# Editing a minibinder against an anti-sigma factor antagonist

The target is an anti-sigma factor antagonist from Actinomycetota, or possibly one domain of it.

Target sequence: MDLRLDVSEQDGWSVLQVGGEIDVATAPRLREQLLKLVNDQRYSIVVDLEAVDFIDSTGLGVLIGARKRVRLHDGDVKLICTEPRIVKVFEITGLDQVFQIHPSLDDAVAG

Starting binder, 64 residues: MPFFRYMVKAAIEYDDEEEVLEIAKKEYKEYGATKEEVLSAFLMLADVFDDGEEFMEEFKKLIN

Folding the sequences together gives this model.
Amino acid sequence: MDLRLDVSEQDGWSVLQVGGEIDVATAPRLREQLLKLVNDQRYSIVVDLEAVDFIDSTGLGVLIGARKRVRLHDGDVKLICTEPRIVKVFEITGLDQVFQIHPSLDDAVAG
Amino acid sequence: MPFFRYMVKAAIEYDDEEEVLEIAKKEYKEYGATKEEVLSAFLMLADVFDDGEEFMEEFKKLIN
């Protein structure tokens, strides 16, 4: 039930580490944090999903919305995710064609 | 999940919430989408466009 959010920076990217479950009850907190980054003019964002156990349609919507917002400023939202169950969610929804999904932070910020 | 995937594409391609809503209302029957898939798509869209009340109101109209 509890959603864990931690913000850091690496190589010009804002890194948002997410832990727990992203669902209807917790998605508002994720959206609020992403909006804070955009409002602080941080348009290069990495969302680290390595500690995420579950993500539903509301969580996917939050990520898409954040991407649309930063793209207005020529930014991007990249993802870190290696858990096959979570990666599969992005594959079956076609979002693996929209987001760059990286196996590690070093990989995400290098590109 | 064909309808959901289609609506993901629409959410990426279009910035106009009203246009995306029209696409959803037009296409969900053709995809044979279940009520659950339609709900999931509308919840996703509500967060994309940050307009939960509009999308849920339109969802209720569709299932009546």
């Amino acid at each position: 039930m509890d959603l864990r959010l931690d913000v850091s920076e690496q190589d010009g990217w804002s890194v948002l580490q997410v832990g727990g479950e992203i669902d209807v009850a917790t998605a508002p907190r994720l959206r609020e944090q992403l909006l804070k980054l955009v409002n602080d003019q941080r348009y290069s964002i990495v969302v680290d999903l390595e500690a995420v156990d579950f993500i539903d349609s509301t969580g996917l919507g939050v990520l898409i919305g954040a991407r649309k917002r930063v793209r207005l400023h020529d930014g991007d939202v990249k993802l870190i995710c290696t858990e096959p169950r979570i990666v599969k969610v992005f594959e079956i929804t076609g979002l693996d064609q929209v987001f760059q999904i990286h196996p590690s932070l070093d990989d995400a910020v290098a590109g | 999940m064909p309808f959901f995937r289609y609506m993901v594409k629409a959410a990426i391609e279009y910035d106009d919430e009203e246009e995306v809503l029209e696409i959803a209302k037009k296409e969900y029957k053709e995809y044979g989408a279940t009520k659950e898939e339609v709900l999931s798509a509308f919840l996703m869209l509500a967060d994309v466009f940050d307009d939960g009340e509009e999308f849920m109101e339109e969802f209720k109209k569709l299932i009546n």

All structures and binding effects here are computed predictions, not laboratory measurements.

## M1S, Y14K and M44F

All told, this mutant is predicted to bind far more weakly than the starting binder, which remains the parent sequence. S1 loses M1's contact with the target's I92, while K14 keeps Y14's backbone hydrogen bond to the target's K68. In helix 3, M44 lies against the target's S57 and I64, and F44 also reaches L60 and G61. The rigid ring may fit poorly despite touching more, but the three edits cannot be separated.

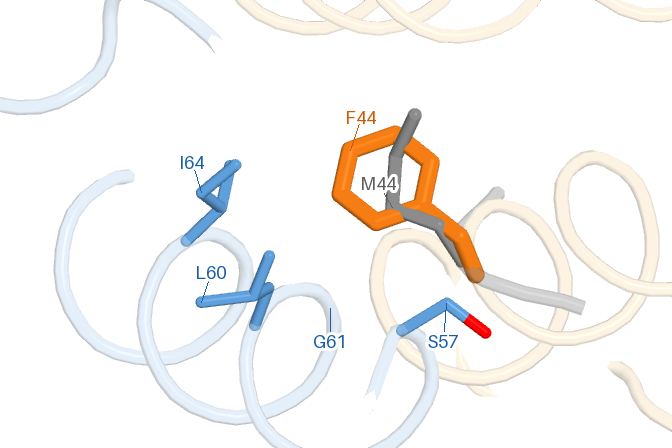
M44F beside the target's S57, L60, G61 and I64, with the old side chain gray, the new one orange and target residues blue. These views use one predicted model apiece and draw its polar contacts as dashes; the text counts only contacts that most of the models share.

## V48L

The V48L mutant is predicted to bind much worse. V48, in helix 3, rests against the target's G61, I64 and K68; leucine keeps only I64. The binder's D47 also loses the target's G61, though it gains a hydrogen bond to the backbone of V62. Glycine lets a partner helix approach closely, and the longer leucine may disturb that approach.

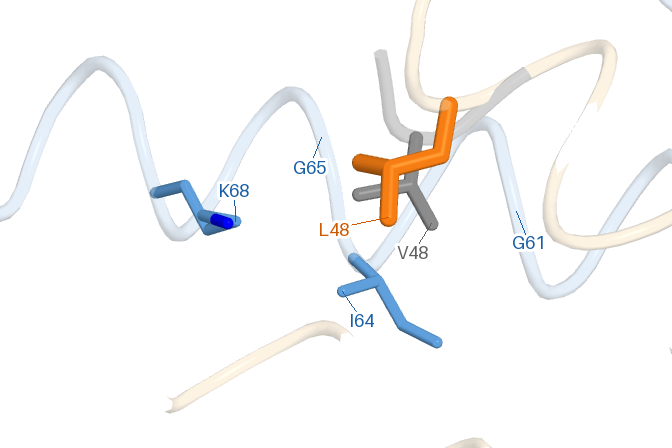
V48L with the target's G61, I64, G65 and K68.

## R5F, V8Y and M44N

Once these edits are made, the predicted interaction is severely undermined, and the binder cannot be placed reliably. In the parent's helix 1, R5 lies along the target's I92 and T93 and hydrogen-bonds to the I92 backbone, while V8 meets L95. Phenylalanine cannot donate that bond, tyrosine is much bulkier than valine, and asparagine is more polar than methionine. Any of these could matter.

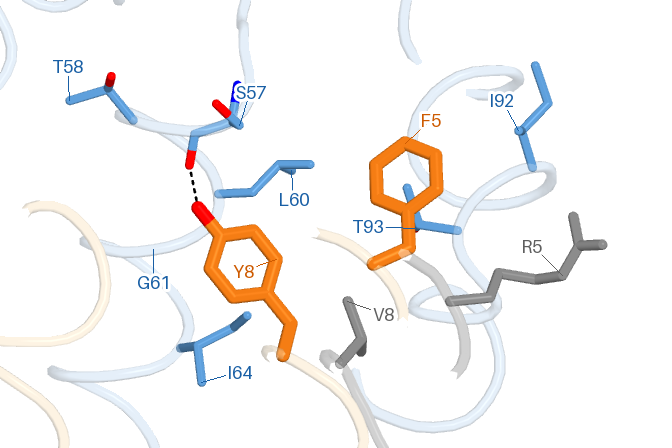
V8Y and R5F with the target's S57, T58, L60, G61, I64, I92 and T93.

## R5K, D15G and V48A

Following these edits, the binder is expected to bind about as strongly as before, and the parent stays. K5 touches the target's T93 but loses I92, the loop's G15 gives up D15's salt bridge to the target's K68, and A48 retains G61 and I64. Elsewhere, the binder's I12, L43 and F49 pick up the target's I64, T58 and K68, respectively, while D47 leaves T58. The lost bonds seem dispensable here, though the gains may compensate.

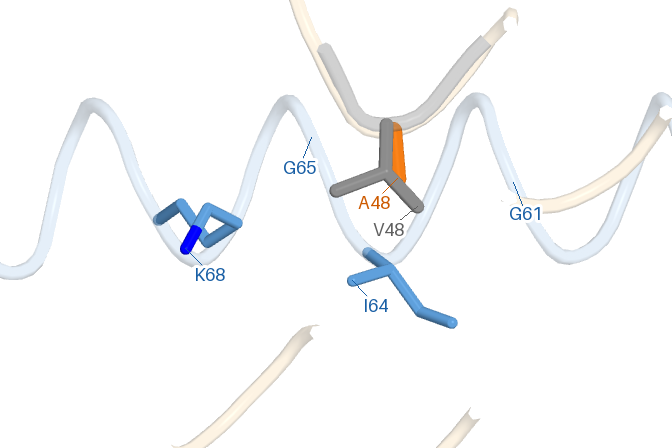
V48A with the target's G61, I64, G65 and K68.

## R5W, D15H and F49W

After these edits, the binder shows a large predicted loss in affinity, with no dependable bound structure. Tryptophan replaces the arginine that bonds to the target's I92 backbone, and also enlarges F49, which only grazes the target's K68. H15 removes the negative charge facing that lysine. Since the D15G mutant manages without this charge, added bulk is a plausible but unisolated cause.

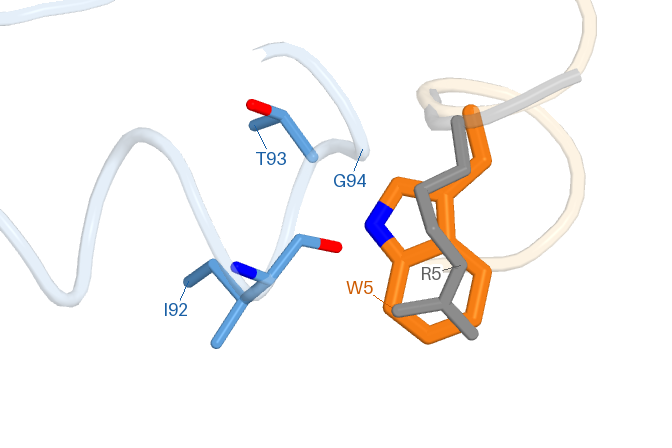
R5W with the target's I92, T93 and G94.

## F4Y

All told, F4Y makes no real difference to predicted binding and is not kept. F4, in helix 1, sits against the target's S57, L60 and T93. Tyrosine adds a hydrogen bond to S57 but loses L60, and the binder's R5 lies less closely against the target's I92. The polar gain may simply offset the lost packing.

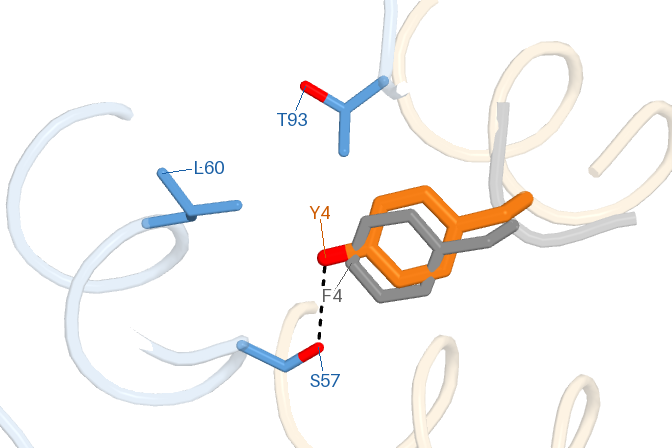
F4Y with the target's S57, L60 and T93.

## F4M

The F4M mutant is expected to bind about as well as the parent, which stays. Methionine only brushes the target's S57 and T93 and no longer reaches L60. Together with F4Y, this suggests that the phenyl ring's exact fit contributes less than its contacts imply.

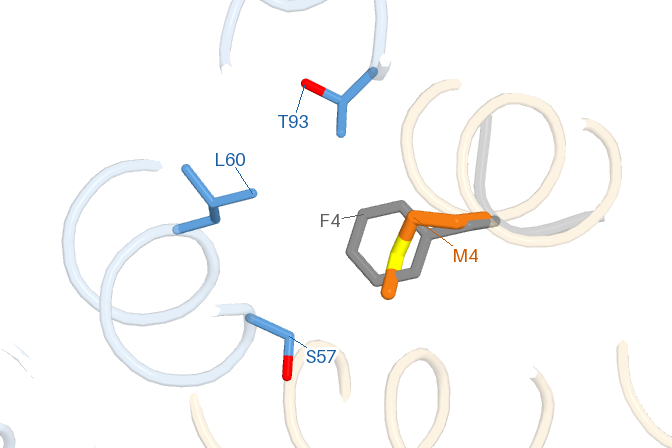
F4M with the target's S57, L60 and T93.

## Y14F, V48L and F49Y

Once these edits are made, the modelled interaction is weakened. F14 keeps the backbone bond to the target's K68, and Y49 remains marginal there. L48 touches the target's G61 and I64 but again loses K68. The binder's D50 loses its salt bridge to the target's R31, although R5 reaches the target's G94 and D47 bonds to its V62 backbone. V48L is the natural suspect, given its result alone, but the contacts do not explain the milder loss here.

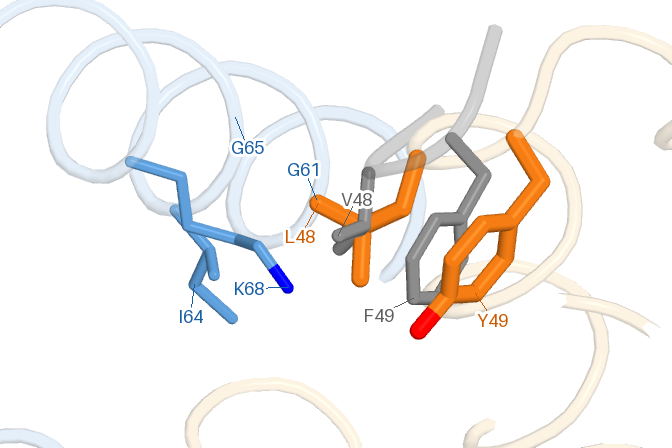
V48L and F49Y with the target's G61, I64, G65 and K68.

## M1Q, F4Q and I12W

Following these edits, the binder is predicted to bind far more weakly, and its position becomes uncertain. Polar glutamines replace the hydrophobic residues facing the target's I92 and L60. Tryptophan replaces I12, the helix 1 residue that meets the target's V98. Lost hydrophobic surface, crowding or both could be responsible.

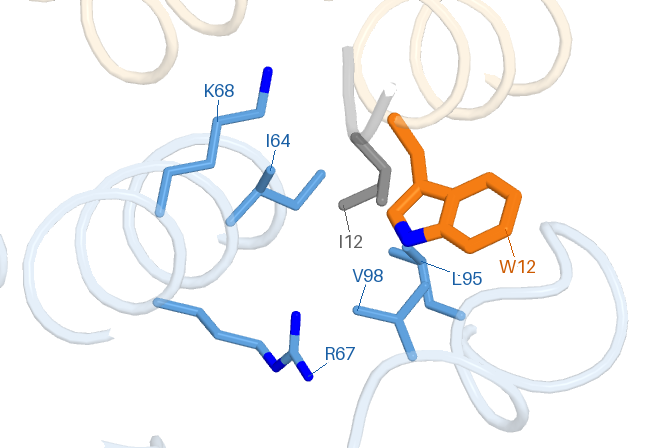
I12W with the target's I64, R67, K68, L95 and V98.

## I12A

After I12A, predicted affinity is on a par with the parent, and the edit is dropped. Alanine still reaches the target's V98, while the binder's R5, V8 and F49 gain contacts with the target's G94, I64 and K68, respectively. A small side chain appears sufficient, perhaps because its neighbors settle closer.

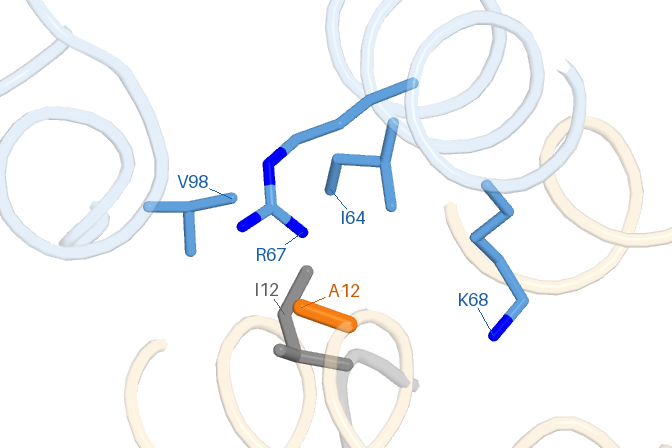
I12A with the target's I64, R67, K68 and V98.

## D47N

All told, the D47N mutant is predicted to bind more strongly, and it becomes the parent sequence. D47, in helix 3, lies against the target's T58, G61 and V62 and forms a salt bridge with R31. Asparagine keeps the packing but trades the bridge for a hydrogen bond from its own backbone. The binder's L43 gains the target's T58, and D50 adds a salt bridge to the target's R69. A neutral amide may be cheaper to bury here than a carboxylate, which is costly to strip of water.

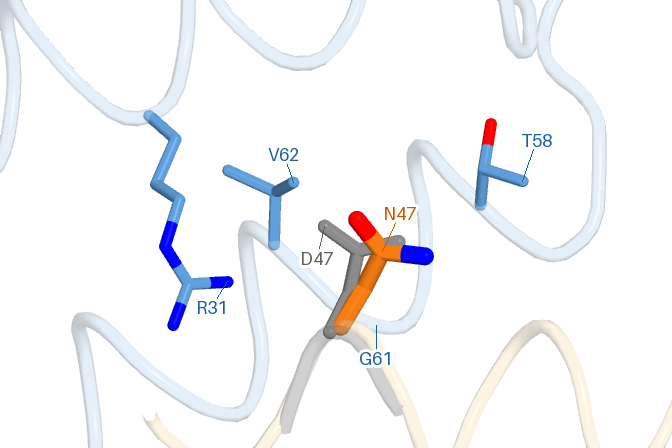
D47N with the target's R31, T58, G61 and V62.

## Y14K, K26R and K60E

This mutant is predicted to bind better than the D47N parent, and all three edits are carried forward. K14 preserves the backbone bond to the target's K68. Binder positions 26 and 60, in helices 2 and 4, make no lasting target contact before or after. Meanwhile, the binder's I12 gains the target's I64, N47's side chain hydrogen-bonds to the target's R31, and D50 loses its bridge to R69. The benefit may be indirect, and no single edit can be credited.

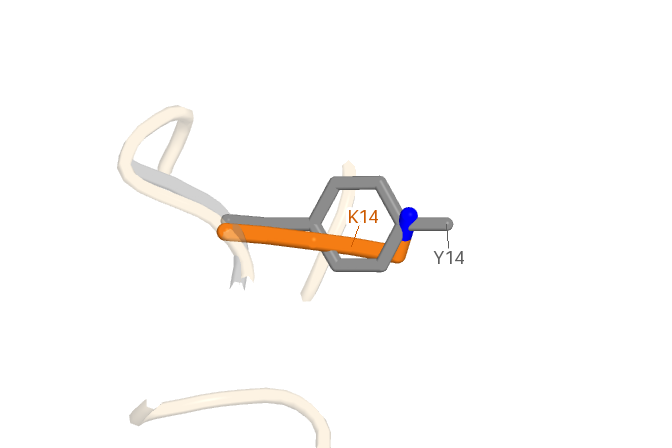
Y14K, with no target residue near enough to be drawn.

## A11M

Once A11M is made, the predicted interaction is badly undermined. A11, in helix 1, hydrogen-bonds through its backbone to the target's K68. Methionine keeps that bond and reaches the target's I64, but the binder's I12 loses I64 and F4 loses the target's L60. Renewed bonds from the binder's N47 backbone and D50 to the target's R31 and R69 do not rescue it. The longer side chain may push helix 1 out of position.

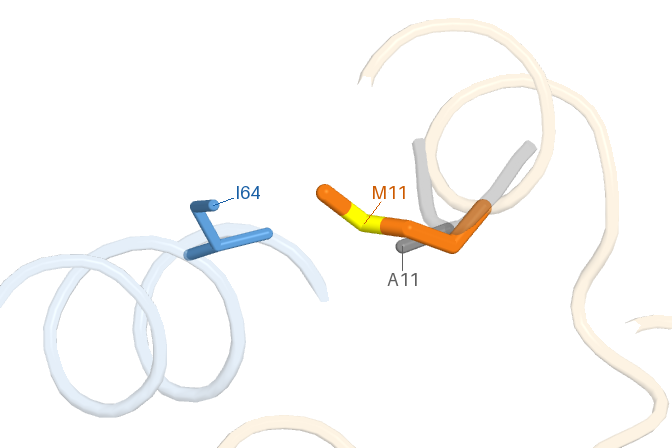
A11M with the target's I64.

## D15Q, S40A and M44S

Following these edits, the binder is expected to bind far more weakly, with no trustworthy placement. Q15 cannot form a salt bridge with the target's K68. S40, in helix 3, bonds to the target's S57 through its backbone, which alanine could also do. Serine at 44 removes most of the side chain covering the target's S57 and I64, a plausible cause that this mutant does not isolate.

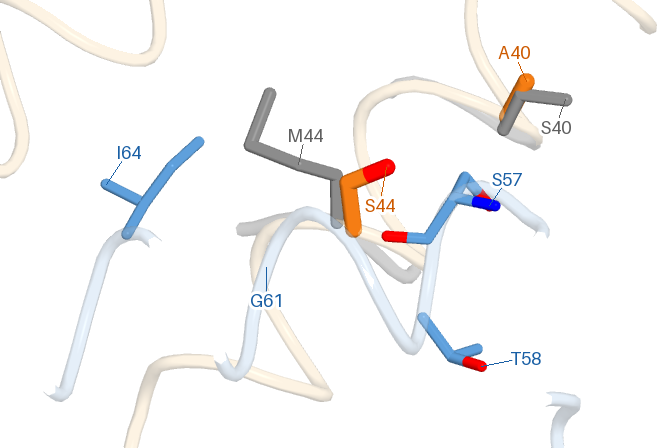
M44S and S40A, laid onto the parent's pose, with the target's S57, T58, G61 and I64.

## A11Y

After A11Y, the binder shows a steep predicted loss in affinity. The ring contacts the target's I64 and K68, but the backbone bonds from binder positions 11 and 14 to K68 disappear. The binder's I12 also loses the target's I64, and N47 its bond to the target's R31. As with methionine, a larger side chain seems to gain contact at its neighbors' expense.

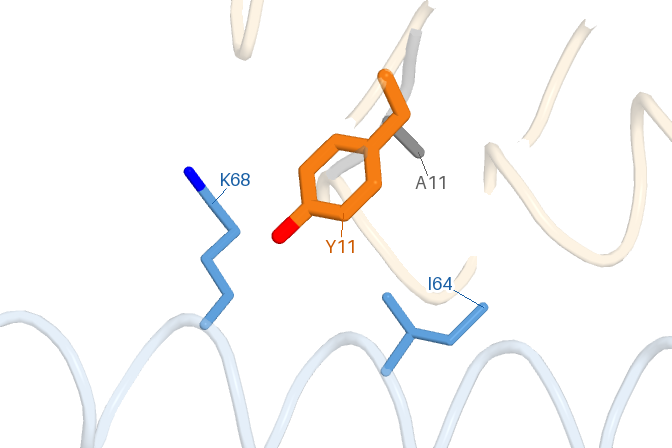
A11Y with the target's I64 and K68.

## R5N, I12Y and S40Y

All told, this mutant is predicted to bind much more weakly, and no bound arrangement is convincing. The parent's R5 bonds to the target's backbone at E91 and I92, which asparagine may be too short to reach. The tyrosines add bulk where I12 meets the target's I64 and V98 and where S40 approaches its S57. Crowding is possible at either site.

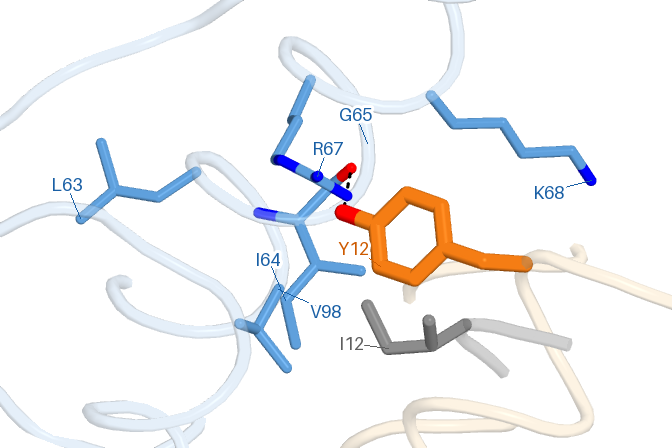
I12Y with the target's L63, I64, G65, R67, K68 and V98.

## V8I, L43H and V48Q

This mutant is expected to bind far worse, and its contacts cannot be read with confidence. Isoleucine enlarges the residue facing the target's L95. In helix 3, histidine replaces the leucine against the target's T58, and glutamine replaces the valine over its G61 and I64. These polar groups may lack partners when buried, though the blame cannot be assigned.

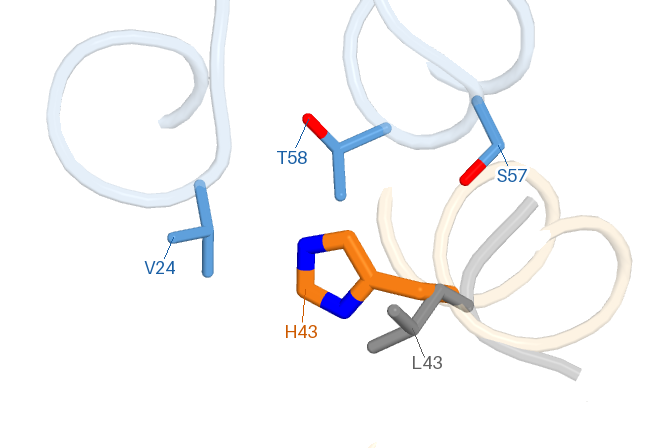
L43H, laid onto the parent's pose, with the target's V24, S57 and T58.

## V8T, N47R and V48Q

Once these edits are made, the modelled interaction is greatly weakened and the binding mode is unclear. Threonine brings a hydroxyl toward the target's hydrophobic L95. Arginine puts a long, positive side chain near the target's R31, inviting repulsion and crowding. V48Q recurs but is never tested alone.

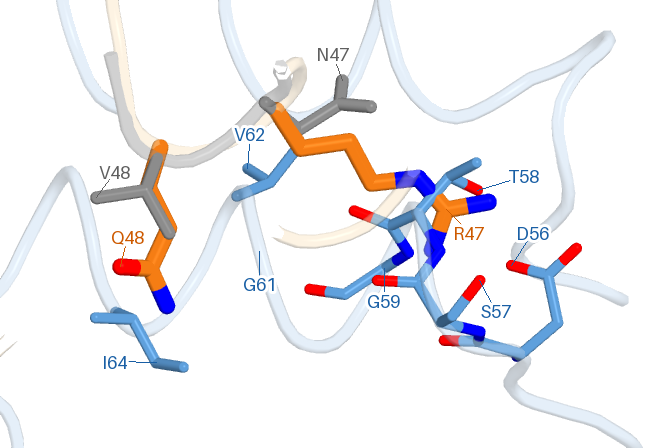
N47R and V48Q, laid onto the parent's pose, with the target's D56, S57, T58, G59, G61, V62 and I64.

## V8I, D15H and F49M

Following these edits, the binder is predicted to bind far more weakly, again without a reliable placement. I8 adds bulk beside the target's L95, H15 removes the charge facing its K68, and M49 replaces a ring that scarcely reaches that lysine. Every mutant altering V8 fares badly, but each carries other edits, so its importance remains an inference.

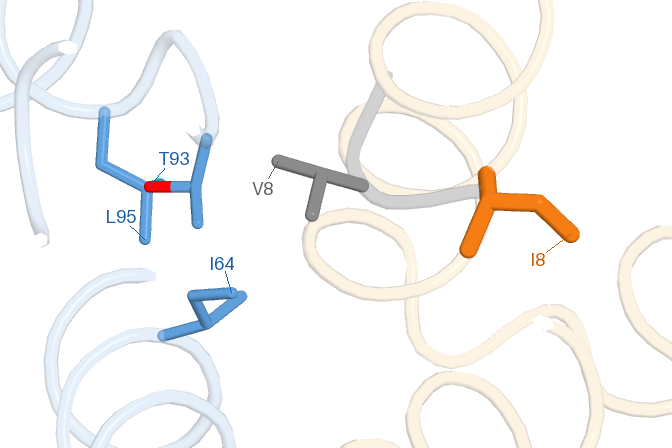
V8I, laid onto the parent's pose, with the target's I64, T93 and L95.

## What the target asks of a binder

The best design carries D47N, Y14K, K26R and K60E. It is predicted to bind far better than the starting binder, with a confidently modelled interface.

Final binder: MPFFRYMVKAAIEKDDEEEVLEIAKREYKEYGATKEEVLSAFLMLANVFDDGEEFMEEFEKLIN

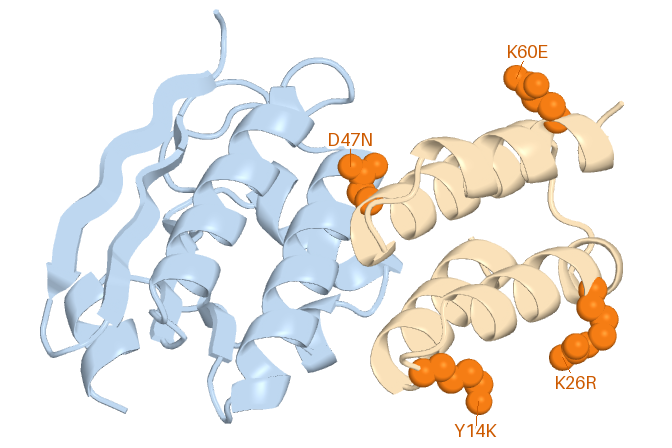
The final complex, with the target pale blue, the binder pale orange and side chains that differ from the start as orange spheres.

The predictions favor two closely fitting binder helices. Helix 3 lays L43, M44, N47 and V48 along the target's stretch from S57 to K68. Position 47 does best with neutral asparagine, which hydrogen-bonds to the target's R31 while the binder's D50 supplies the salt bridge. Position 48 suits a compact nonpolar residue, valine or perhaps alanine, and leucine is disfavored. Keeping L43 and M44 is prudent, although neither is tested alone.

In helix 1, the predictions favor alanine at 11, where methionine and tyrosine are both costly and backbone bonds to the target's K68 lie close by. Position 12 accepts isoleucine or alanine against the target's V98, and position 4 accepts phenylalanine, tyrosine or methionine. Combined edits tentatively support valine at 8 against the target's L95, and arginine or lysine at 5 beside its T93.

Avoid adding bulk at binder positions 11 and 48, and be wary of large rings at 5 and 12 or polar replacements at 8, 43, 44 and 48. On this surface, an extra contact or salt bridge does not by itself predict tighter binding.